# Fitting a nanobody to a Streptomyces SH3 domain-containing protein

The target is an SH3 domain-containing protein from Streptomyces, possibly just one domain of it.

Target sequence: MVFGLSTLFLAVGLGAAPSAVADAEDAAVCTHPSWSNKDSGVDYVRAALEEAPIRTGPNSGCGVVGMARYTDKVYLHCYTYNSAGNTWSHVRAVSIYDGREISGWIWDSNLVDHGSTQLC

Starting nanobody: QLQLVESGGGLVQAGGSMRLSCAASGSISGYPMGWHRQAPGKQRELVAAIDDGGTYYDDSVKGRFTISRDNTKNTVYLQMNSLKVEDTAVYYCARYIPITKIVDYWGQGTQVTVSS

The predicted pose of the binder on its target:
């Protein structure tokens, strides 16, 4: 199922007549929104969640880069809003077991300390 | 109880400009502030926000709207240029709790109507 020719649309499911006027989330919001390393704080995913997705952009509809586990150190960079008014932080999550790193956007409500306090 | 009072709304032709003001009855220093809007039949959406470190703009208004603040006057502004009919909405000022970034006070709203 690999196509070099814009084959990413293969999974969109364009032909669903019942999905009337379905549209994708704004792709520009999900592809590498601007951020900068303004925050020296560390946070953690809330233990009750066990893990939370780190995404390509500050929306729940954005693709998942990977999962941050409640044991990972979540190094904060900065936060932004999405159009719904929710805040998301850009972070680098680091496993304490093997040092594996995942960088991207995480919903502040999934974090113990509510993420960054520095606006991007 | 803090109060936020918006002013400056009204009727404007498409392509025109308008400046909204939000006067707070107390200090806004140290608090993130924002402008939201709600068009008829739609959910309220964040338009712009400002804190001590920067600004945020919704993609639909980037390059056209500018948020600013004057902490000595406890006032937040929204300069709106190149207005479009789809900018028609009630505009609300908001103050946020710095740590949780949840709104703790809303203004009453000011109507902005953009005619074609």
């Amino acid at each position: 199922m690999v196509f070099g020719l814009s084959t990413l649309f293969l999974a969109v499911g364009l032909g669903a007549a019942p999905s009337a006027v379905a549209d994708a989330e704004d792709a520009a919001v999900c592809t590498h929104p601007s951020w900068s390393n303004k925050d020296s704080g560390v946070d953690y995913v809330r233990a009750a969640l066990e893990e939370a997705p780190i995404r390509t952009g500050p929306n729940s509809g954005c693709g998942v880069v990977g999962m941050a586990r409640y044991t990972d150190k979540v190094y904060l960079h900065c936060y932004t809003y999405n159009s719904a008014g929710n805040t998301w932080s850009h972070v680098r999550a680091v496993s304490i077991y093997d040092g594996r790193e995942i960088s991207g956007w995480i919903w502040d409500s999934n974090l113990v300390d509510h993420g960054s306090t520095q606006l991007c | 109880q803090l109060q936020l009072v918006e002013s400056g709304g009204g009727l404007v032709q498409a392509g025109g400009s308008m400046r909204l003001s939000c006067a707070a009855s107390g200090s806004i220093s140290g608090y993130p502030m924002g402008w939201h809007r709600q068009a008829p039949g739609k959910q309220r959406e964040l338009v712009a926000a400002i804190d001590d470190g920067g600004t945020y703009y919704d993609d639909s208004v980037k390059g056209r709207f500018t948020i600013s603040r004057d902490n000595t006057k406890n006032t937040v502004y929204l300069q709106m240029n190149s207005l479009k009919v789809e900018d028609t909405a009630v505009y609300y000022c908001a103050r946020y709790i710095p740590i949780t970034k949840i709104v703790d006070y809303w203004g009453q709203g000011t109507q902005v109507t953009v005619s074609s």

The site spans target strand residues, including Tyr79, Tyr81 and Thr87, the helix residue Asp108, and loops bearing Lys38, His114 and Leu119. Numbering is sequential along each chain, with no antibody scheme.

All structures and changes in binding here are computed predictions rather than measurements. Mutations are always in the binder, and each mutant is compared with the template, the best design so far.

## The CDR loops around the target's tyrosines

Q: Binder Lys101 in CDR3 lies against target Tyr79 and Thr87, forms a salt bridge with Asp108, and hydrogen-bonds to the backbone of His114 and Ser116. What's the verdict on K101N?

A: Unfavorable, with weaker predicted binding. No reliable pose emerges. Asparagine is short and neutral, so it probably cannot replace lysine's reach or its pairing with the target's acid.

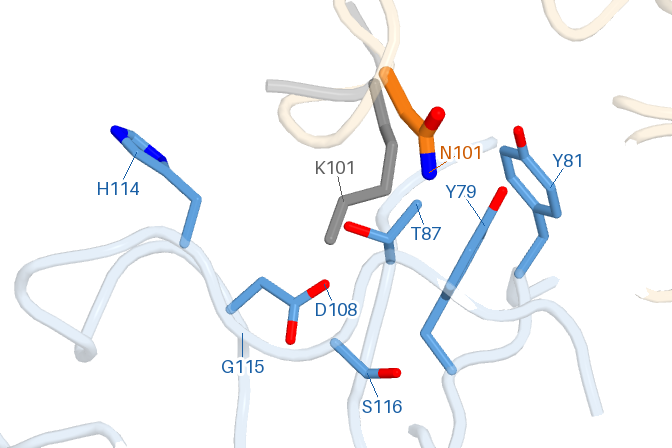
K101N overlaid on the template's pose, with the old side chain gray, the new one orange, and target residues including Tyr79, Asp108 and His114 blue. Here and below, any dashes link polar atoms that lie close in one sampled model; the text follows the consensus of the predictions, so the two can differ.

Q: Binder Asp51 in CDR2 hydrogen-bonds to target Tyr79 and the Leu119 backbone, also touching that leucine, while binder Tyr96 in CDR3 rests on target Tyr81. What's the binding verdict on D51M+Y96V?

A: Unfavorable: weaker modelled binding, with uncertain placement. Losing either the polar bonds or the aromatic surface could be responsible.

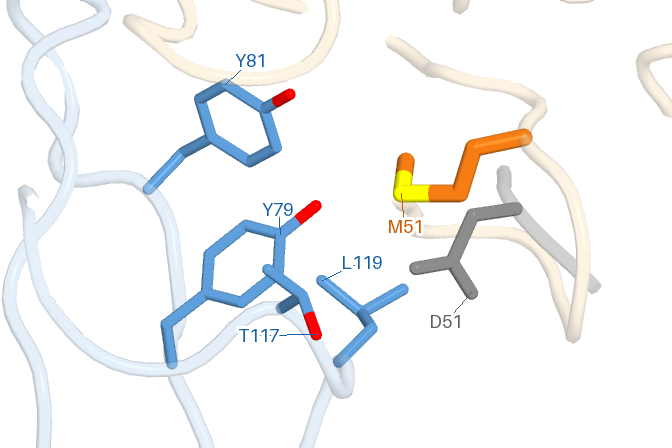
D51M near target Tyr79, Tyr81 and Leu119.

Q: Binder Val103 in CDR3 has no consistent target contact. Is V103F a downgrade from the template?

A: Yes, a predicted downgrade. The model settles on no dependable pose, and the contacts offer no explanation.

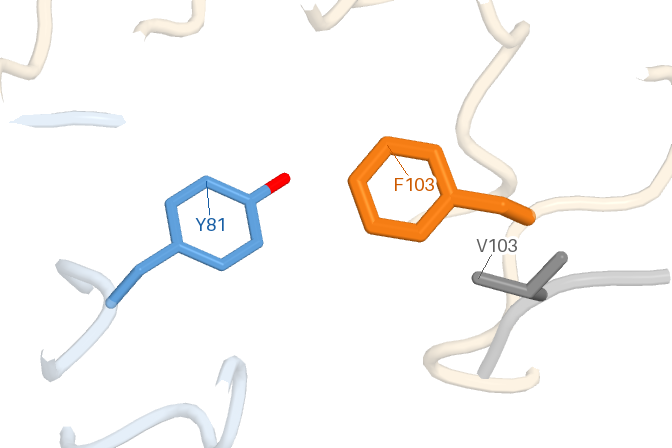
V103F beside target Tyr81.

Q: Binder Ala49 in CDR2 sits against target Tyr81. With A49S, would the binder hold on more firmly?

A: No, less firmly, by prediction. The pose is uncertain, but a hydroxyl may be unwelcome where a methyl group meets an aromatic ring.

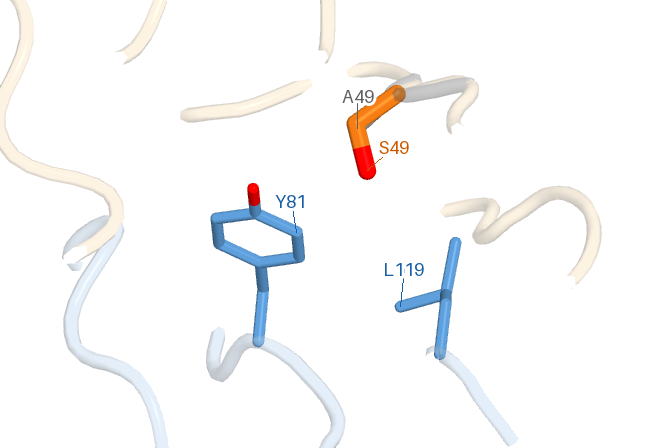
A49S overlaid on the template's pose, near target Tyr81 and Leu119.

Q: Binder Tyr56 in CDR2 also leans on target Tyr81. Should we expect Y56T to leave binding intact, or change it?

A: Change it, for the worse, in the model. No clear pose results. Threonine probably offers too little surface to replace the ring.

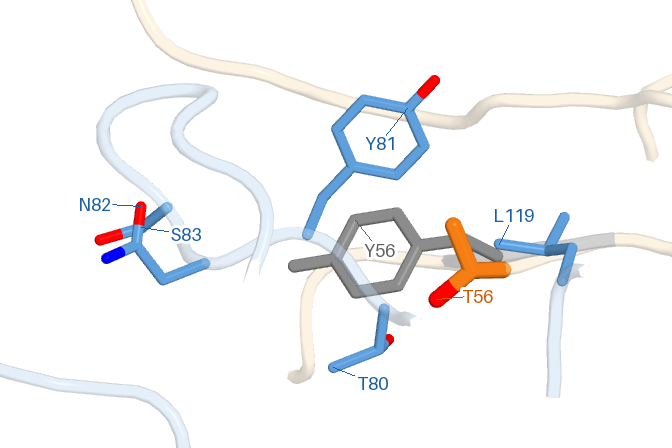
Y56T overlaid on the template's pose, near target Tyr81 and Leu119.

Q: Binder Pro32 in CDR1 grazes target Tyr79 and Tyr81, and binder Gly54 in CDR2 grazes target Leu119. Verdict on P32M+G54M?

A: Predicted to be detrimental, with the placement unresolved. Proline and glycine both influence backbone shape, so either replacement might distort a loop.

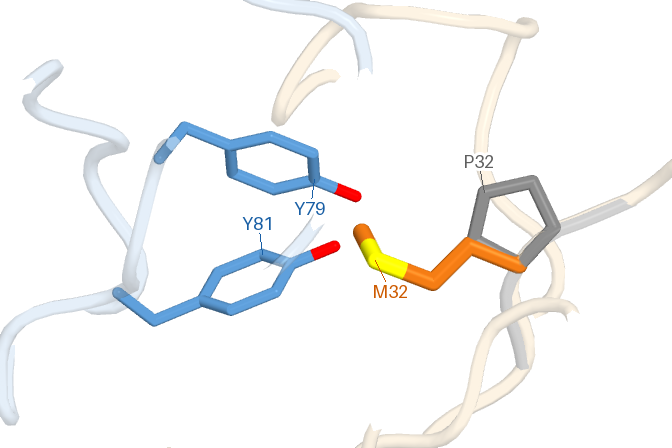
P32M overlaid on the template's pose, beside target Tyr79 and Tyr81.

Q: What's the verdict on G54Y, which changes only the binder glycine skimming target Leu119?

A: Unfavorable, with weaker computed binding and no trustworthy pose. The loop may need glycine's flexibility, or lack room for a ring.

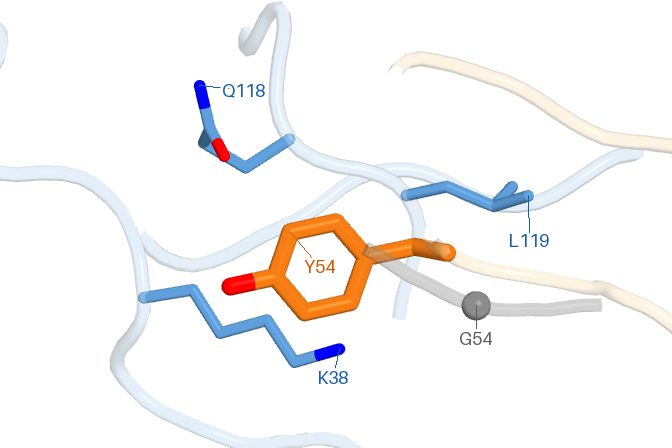
G54Y near target Lys38, Gln118 and Leu119.

Q: Binder Pro32 lightly touches target Tyr79 and Tyr81, and binder Tyr56 rests on the latter. What's the binding verdict on P32D+Y56A?

A: Unfavorable: weaker predicted binding. The complex is poorly defined, and the added charge and the lost ring are both plausible causes.

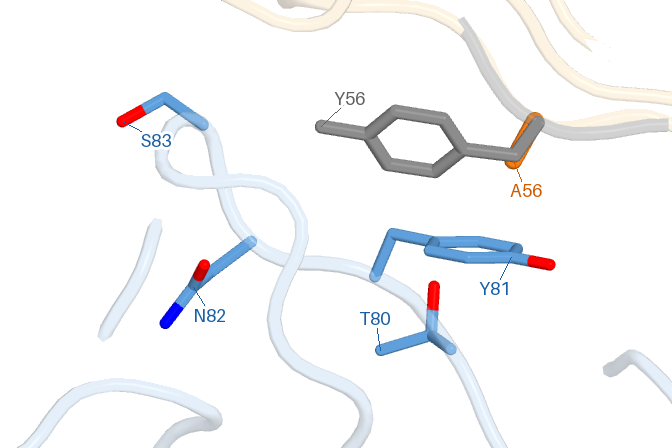
Y56A from the double mutant, overlaid on the template's pose near target Thr80 through Ser83.

Q: Y56A alone removes the binder ring lying against target Tyr81. Should it count as a downgrade?

A: Yes, a computed downgrade, again without a reliable pose. Together with Y56T, this suggests that the ring's packing matters.

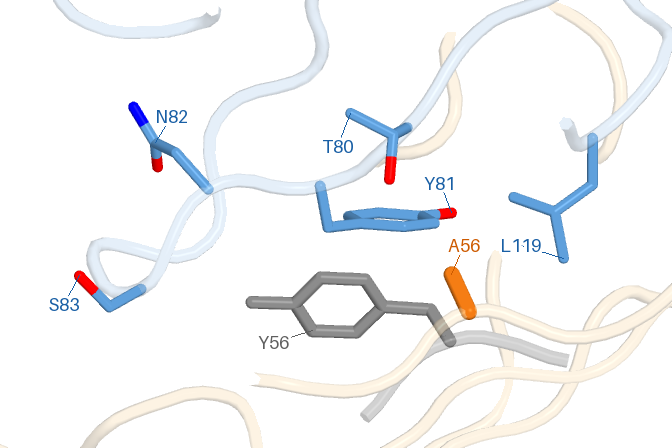
Y56A near target Tyr81, Asn82 and Leu119.

## The target's loops and the rim of Tyr81

Q: Binder Gly53 in CDR2 hydrogen-bonds through its backbone to target Lys38. With G53S, would the binder hold on more firmly?

A: Yes, far more firmly in the prediction, and this mutant becomes the template. Ser53 keeps the bond, touches target Gln118 and hydrogen-bonds to the target's Leu119 backbone, while binder Asp51 loses its own bond to that backbone. A small polar side chain seems well suited to fastening this loop.

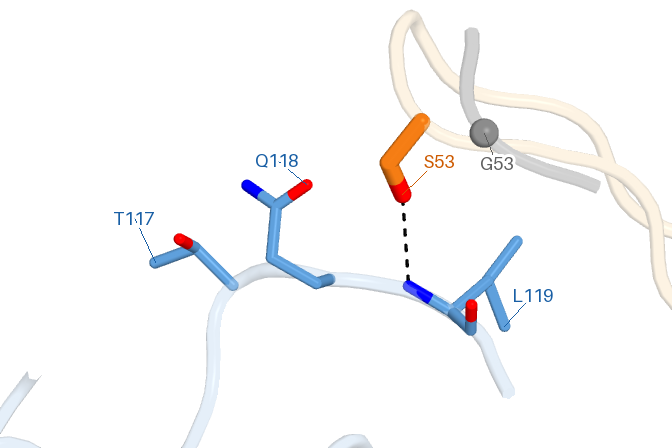
G53S beside target Thr117, Gln118 and Leu119.

Q: With Ser53 in place, binder Val103 still lacks a steady partner. Should we expect V103F to leave binding intact, or change it?

A: Change it, for the worse, by prediction. Phe103 reaches target Tyr81, which does not explain the loss. An added contact need not be a gain.

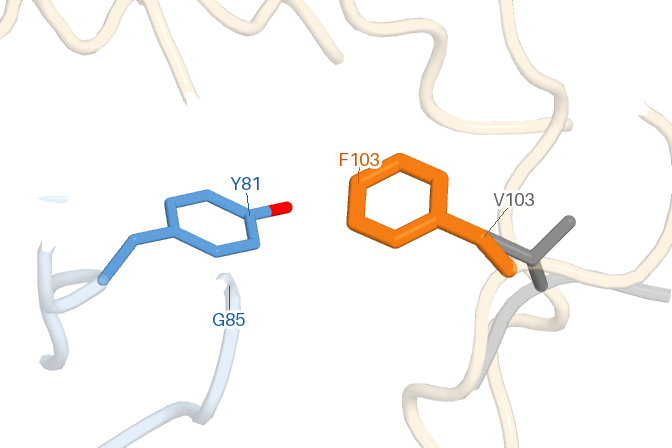
V103F near target Tyr81 and Gly85.

Q: Binder Ile99 in CDR3 lies against target His114, while binder Val103 makes no lasting contact. Verdict on I99V+V103F?

A: Strongly detrimental in the model. Phe103 meets target Tyr81, but Val99 only brushes target His114. Since V103F alone costs less, the reduced packing at position 99 probably adds to the damage.

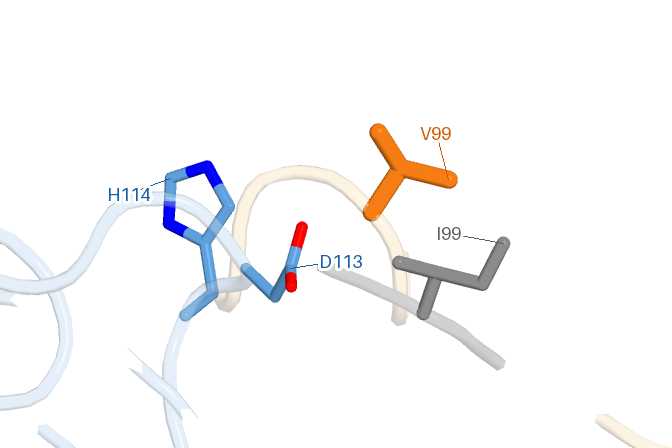
I99V beside target Asp113 and His114.

Q: Binder Thr55 in CDR2 skims target Leu119 and Cys120, and binder Tyr56 contacts target Tyr81. What's the verdict on T55L+Y56S?

A: Unfavorable, with much weaker predicted binding and no settled pose. This fits the earlier losses of the Tyr56 ring, although leucine's share is unknown.

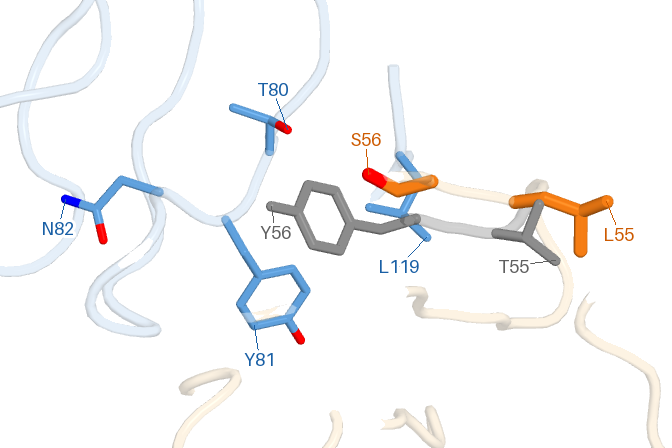
T55L+Y56S near target Tyr81, Asn82 and Leu119.

Q: Binder Asp51 still hydrogen-bonds to target Tyr79 and touches Leu119. What's the binding verdict on D51F?

A: Unfavorable: much weaker computed binding. The placement is uncertain, but phenylalanine cannot make that hydrogen bond and may crowd the site.

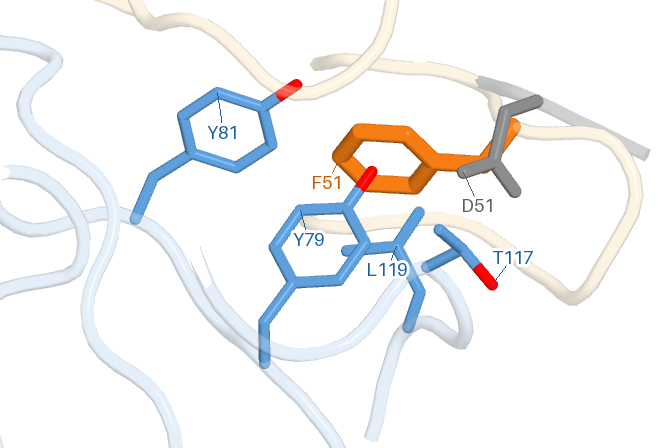
D51F overlaid on the template's pose, near target Tyr79 and Leu119.

Q: Binder Gly54 brushes target Leu119, and binder Thr100 in CDR3 rests on target His114. Is G54W+T100L a downgrade?

A: Yes, a large predicted downgrade, with no dependable pose. Bulk at position 54 is a suspect, given G54Y, but T100L may contribute.

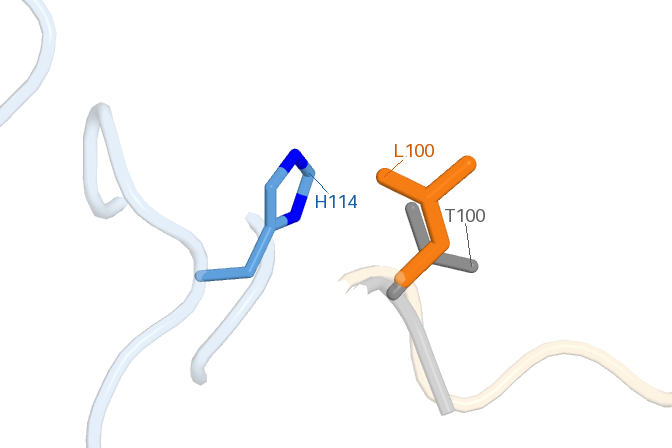
T100L overlaid on the template's pose, beside target His114.

## The CDR3 and CDR2 sides of target Tyr81

Q: Binder Tyr96 lies against target Tyr81, while binder Val103 has no regular partner. With Y96Q+V103F, would the binder hold on more firmly?

A: Yes, more firmly in the model, and both mutations join the template. Gln96 touches target Tyr81 and hydrogen-bonds to it, and Phe103 lies against it too, although binder Thr100 loses its contact with target His114.

V103F alone is unfavorable, so Y96Q makes the difference when Phe103 is present. Perhaps the slimmer glutamine leaves room for the new ring while supplying a polar partner. Its effect without Phe103 is untested.

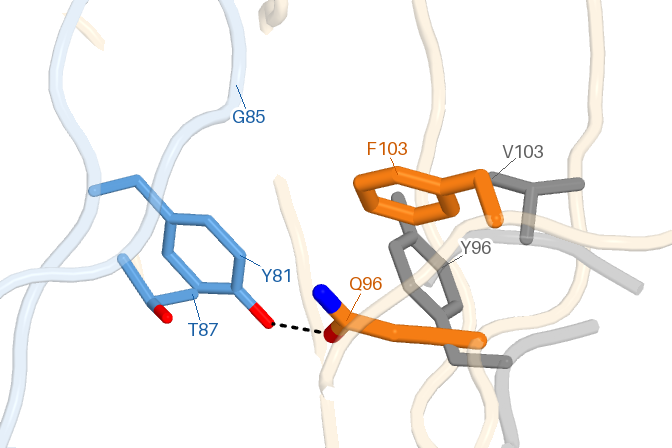
Y96Q+V103F near target Tyr81, Gly85 and Thr87.

Q: Binder Ser53 engages target Lys38, Gln118 and Leu119, while binder Tyr56 flanks target Tyr81. Should we expect S53G+Y56A to leave binding intact, or change it?

A: Change it, much for the worse, by prediction. Gly53 scarcely reaches target Lys38, while Ala56 contacts target Tyr81 and Leu119. Earlier single mutants suggest that losing serine's bonds and tyrosine's ring both matter.

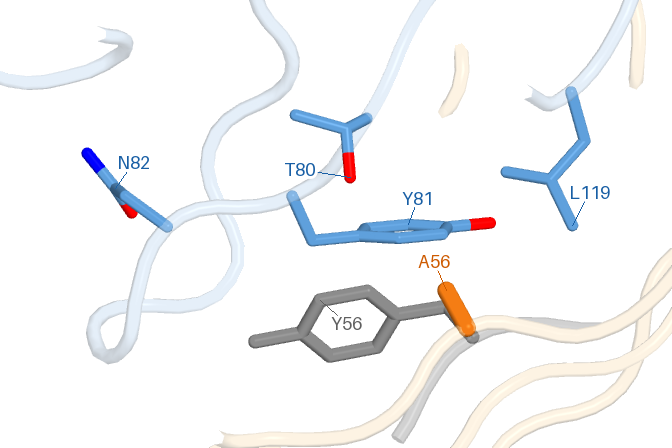
Y56A near target Thr80, Tyr81, Asn82 and Leu119.

## The whole interface

The best design carries G53S+Y96Q+V103F. It is predicted to bind far better than the starting nanobody, and its interface is modelled with confidence.

Final sequence: QLQLVESGGGLVQAGGSMRLSCAASGSISGYPMGWHRQAPGKQRELVAAIDDSGTYYDDSVKGRFTISRDNTKNTVYLQMNSLKVEDTAVYYCARQIPITKIFDYWGQGTQVTVSS

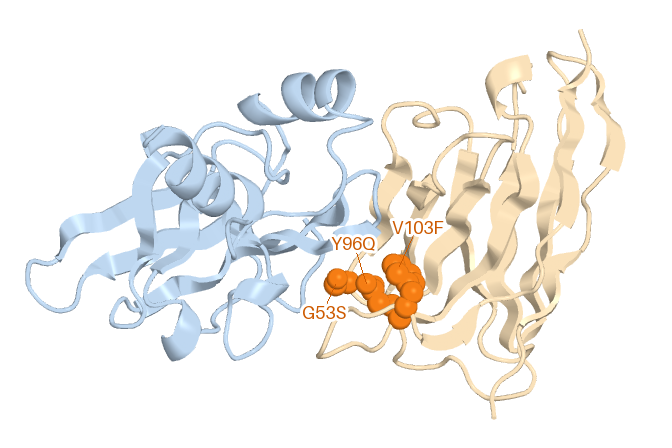
The final complex, with the target pale blue, the binder pale orange and the side chains that differ from the start as orange spheres.

The predictions favor a binder that surrounds target Tyr81, using a small nonpolar Ala49, an aromatic Tyr56, and Gln96 paired with Phe103. Binder framework residue Leu46, never mutated here, also contacts target Tyr81 and Gly85 and shares a backbone hydrogen bond with Ser83.

Around that center, they favor polar anchors of suitable length. The binder's long, positive Lys101 reaches target Asp108 and nearby backbone, its Asp51 bonds to target Tyr79, and its small Ser53 bonds to the target's Leu119 backbone. Isoleucine appears preferable to valine at binder position 99.

They disfavor shrinking binder Tyr56, making position 49 polar, trading Lys101 for a short neutral residue, placing bulky side chains at 51 or 54, and adding Phe103 while Tyr96 remains.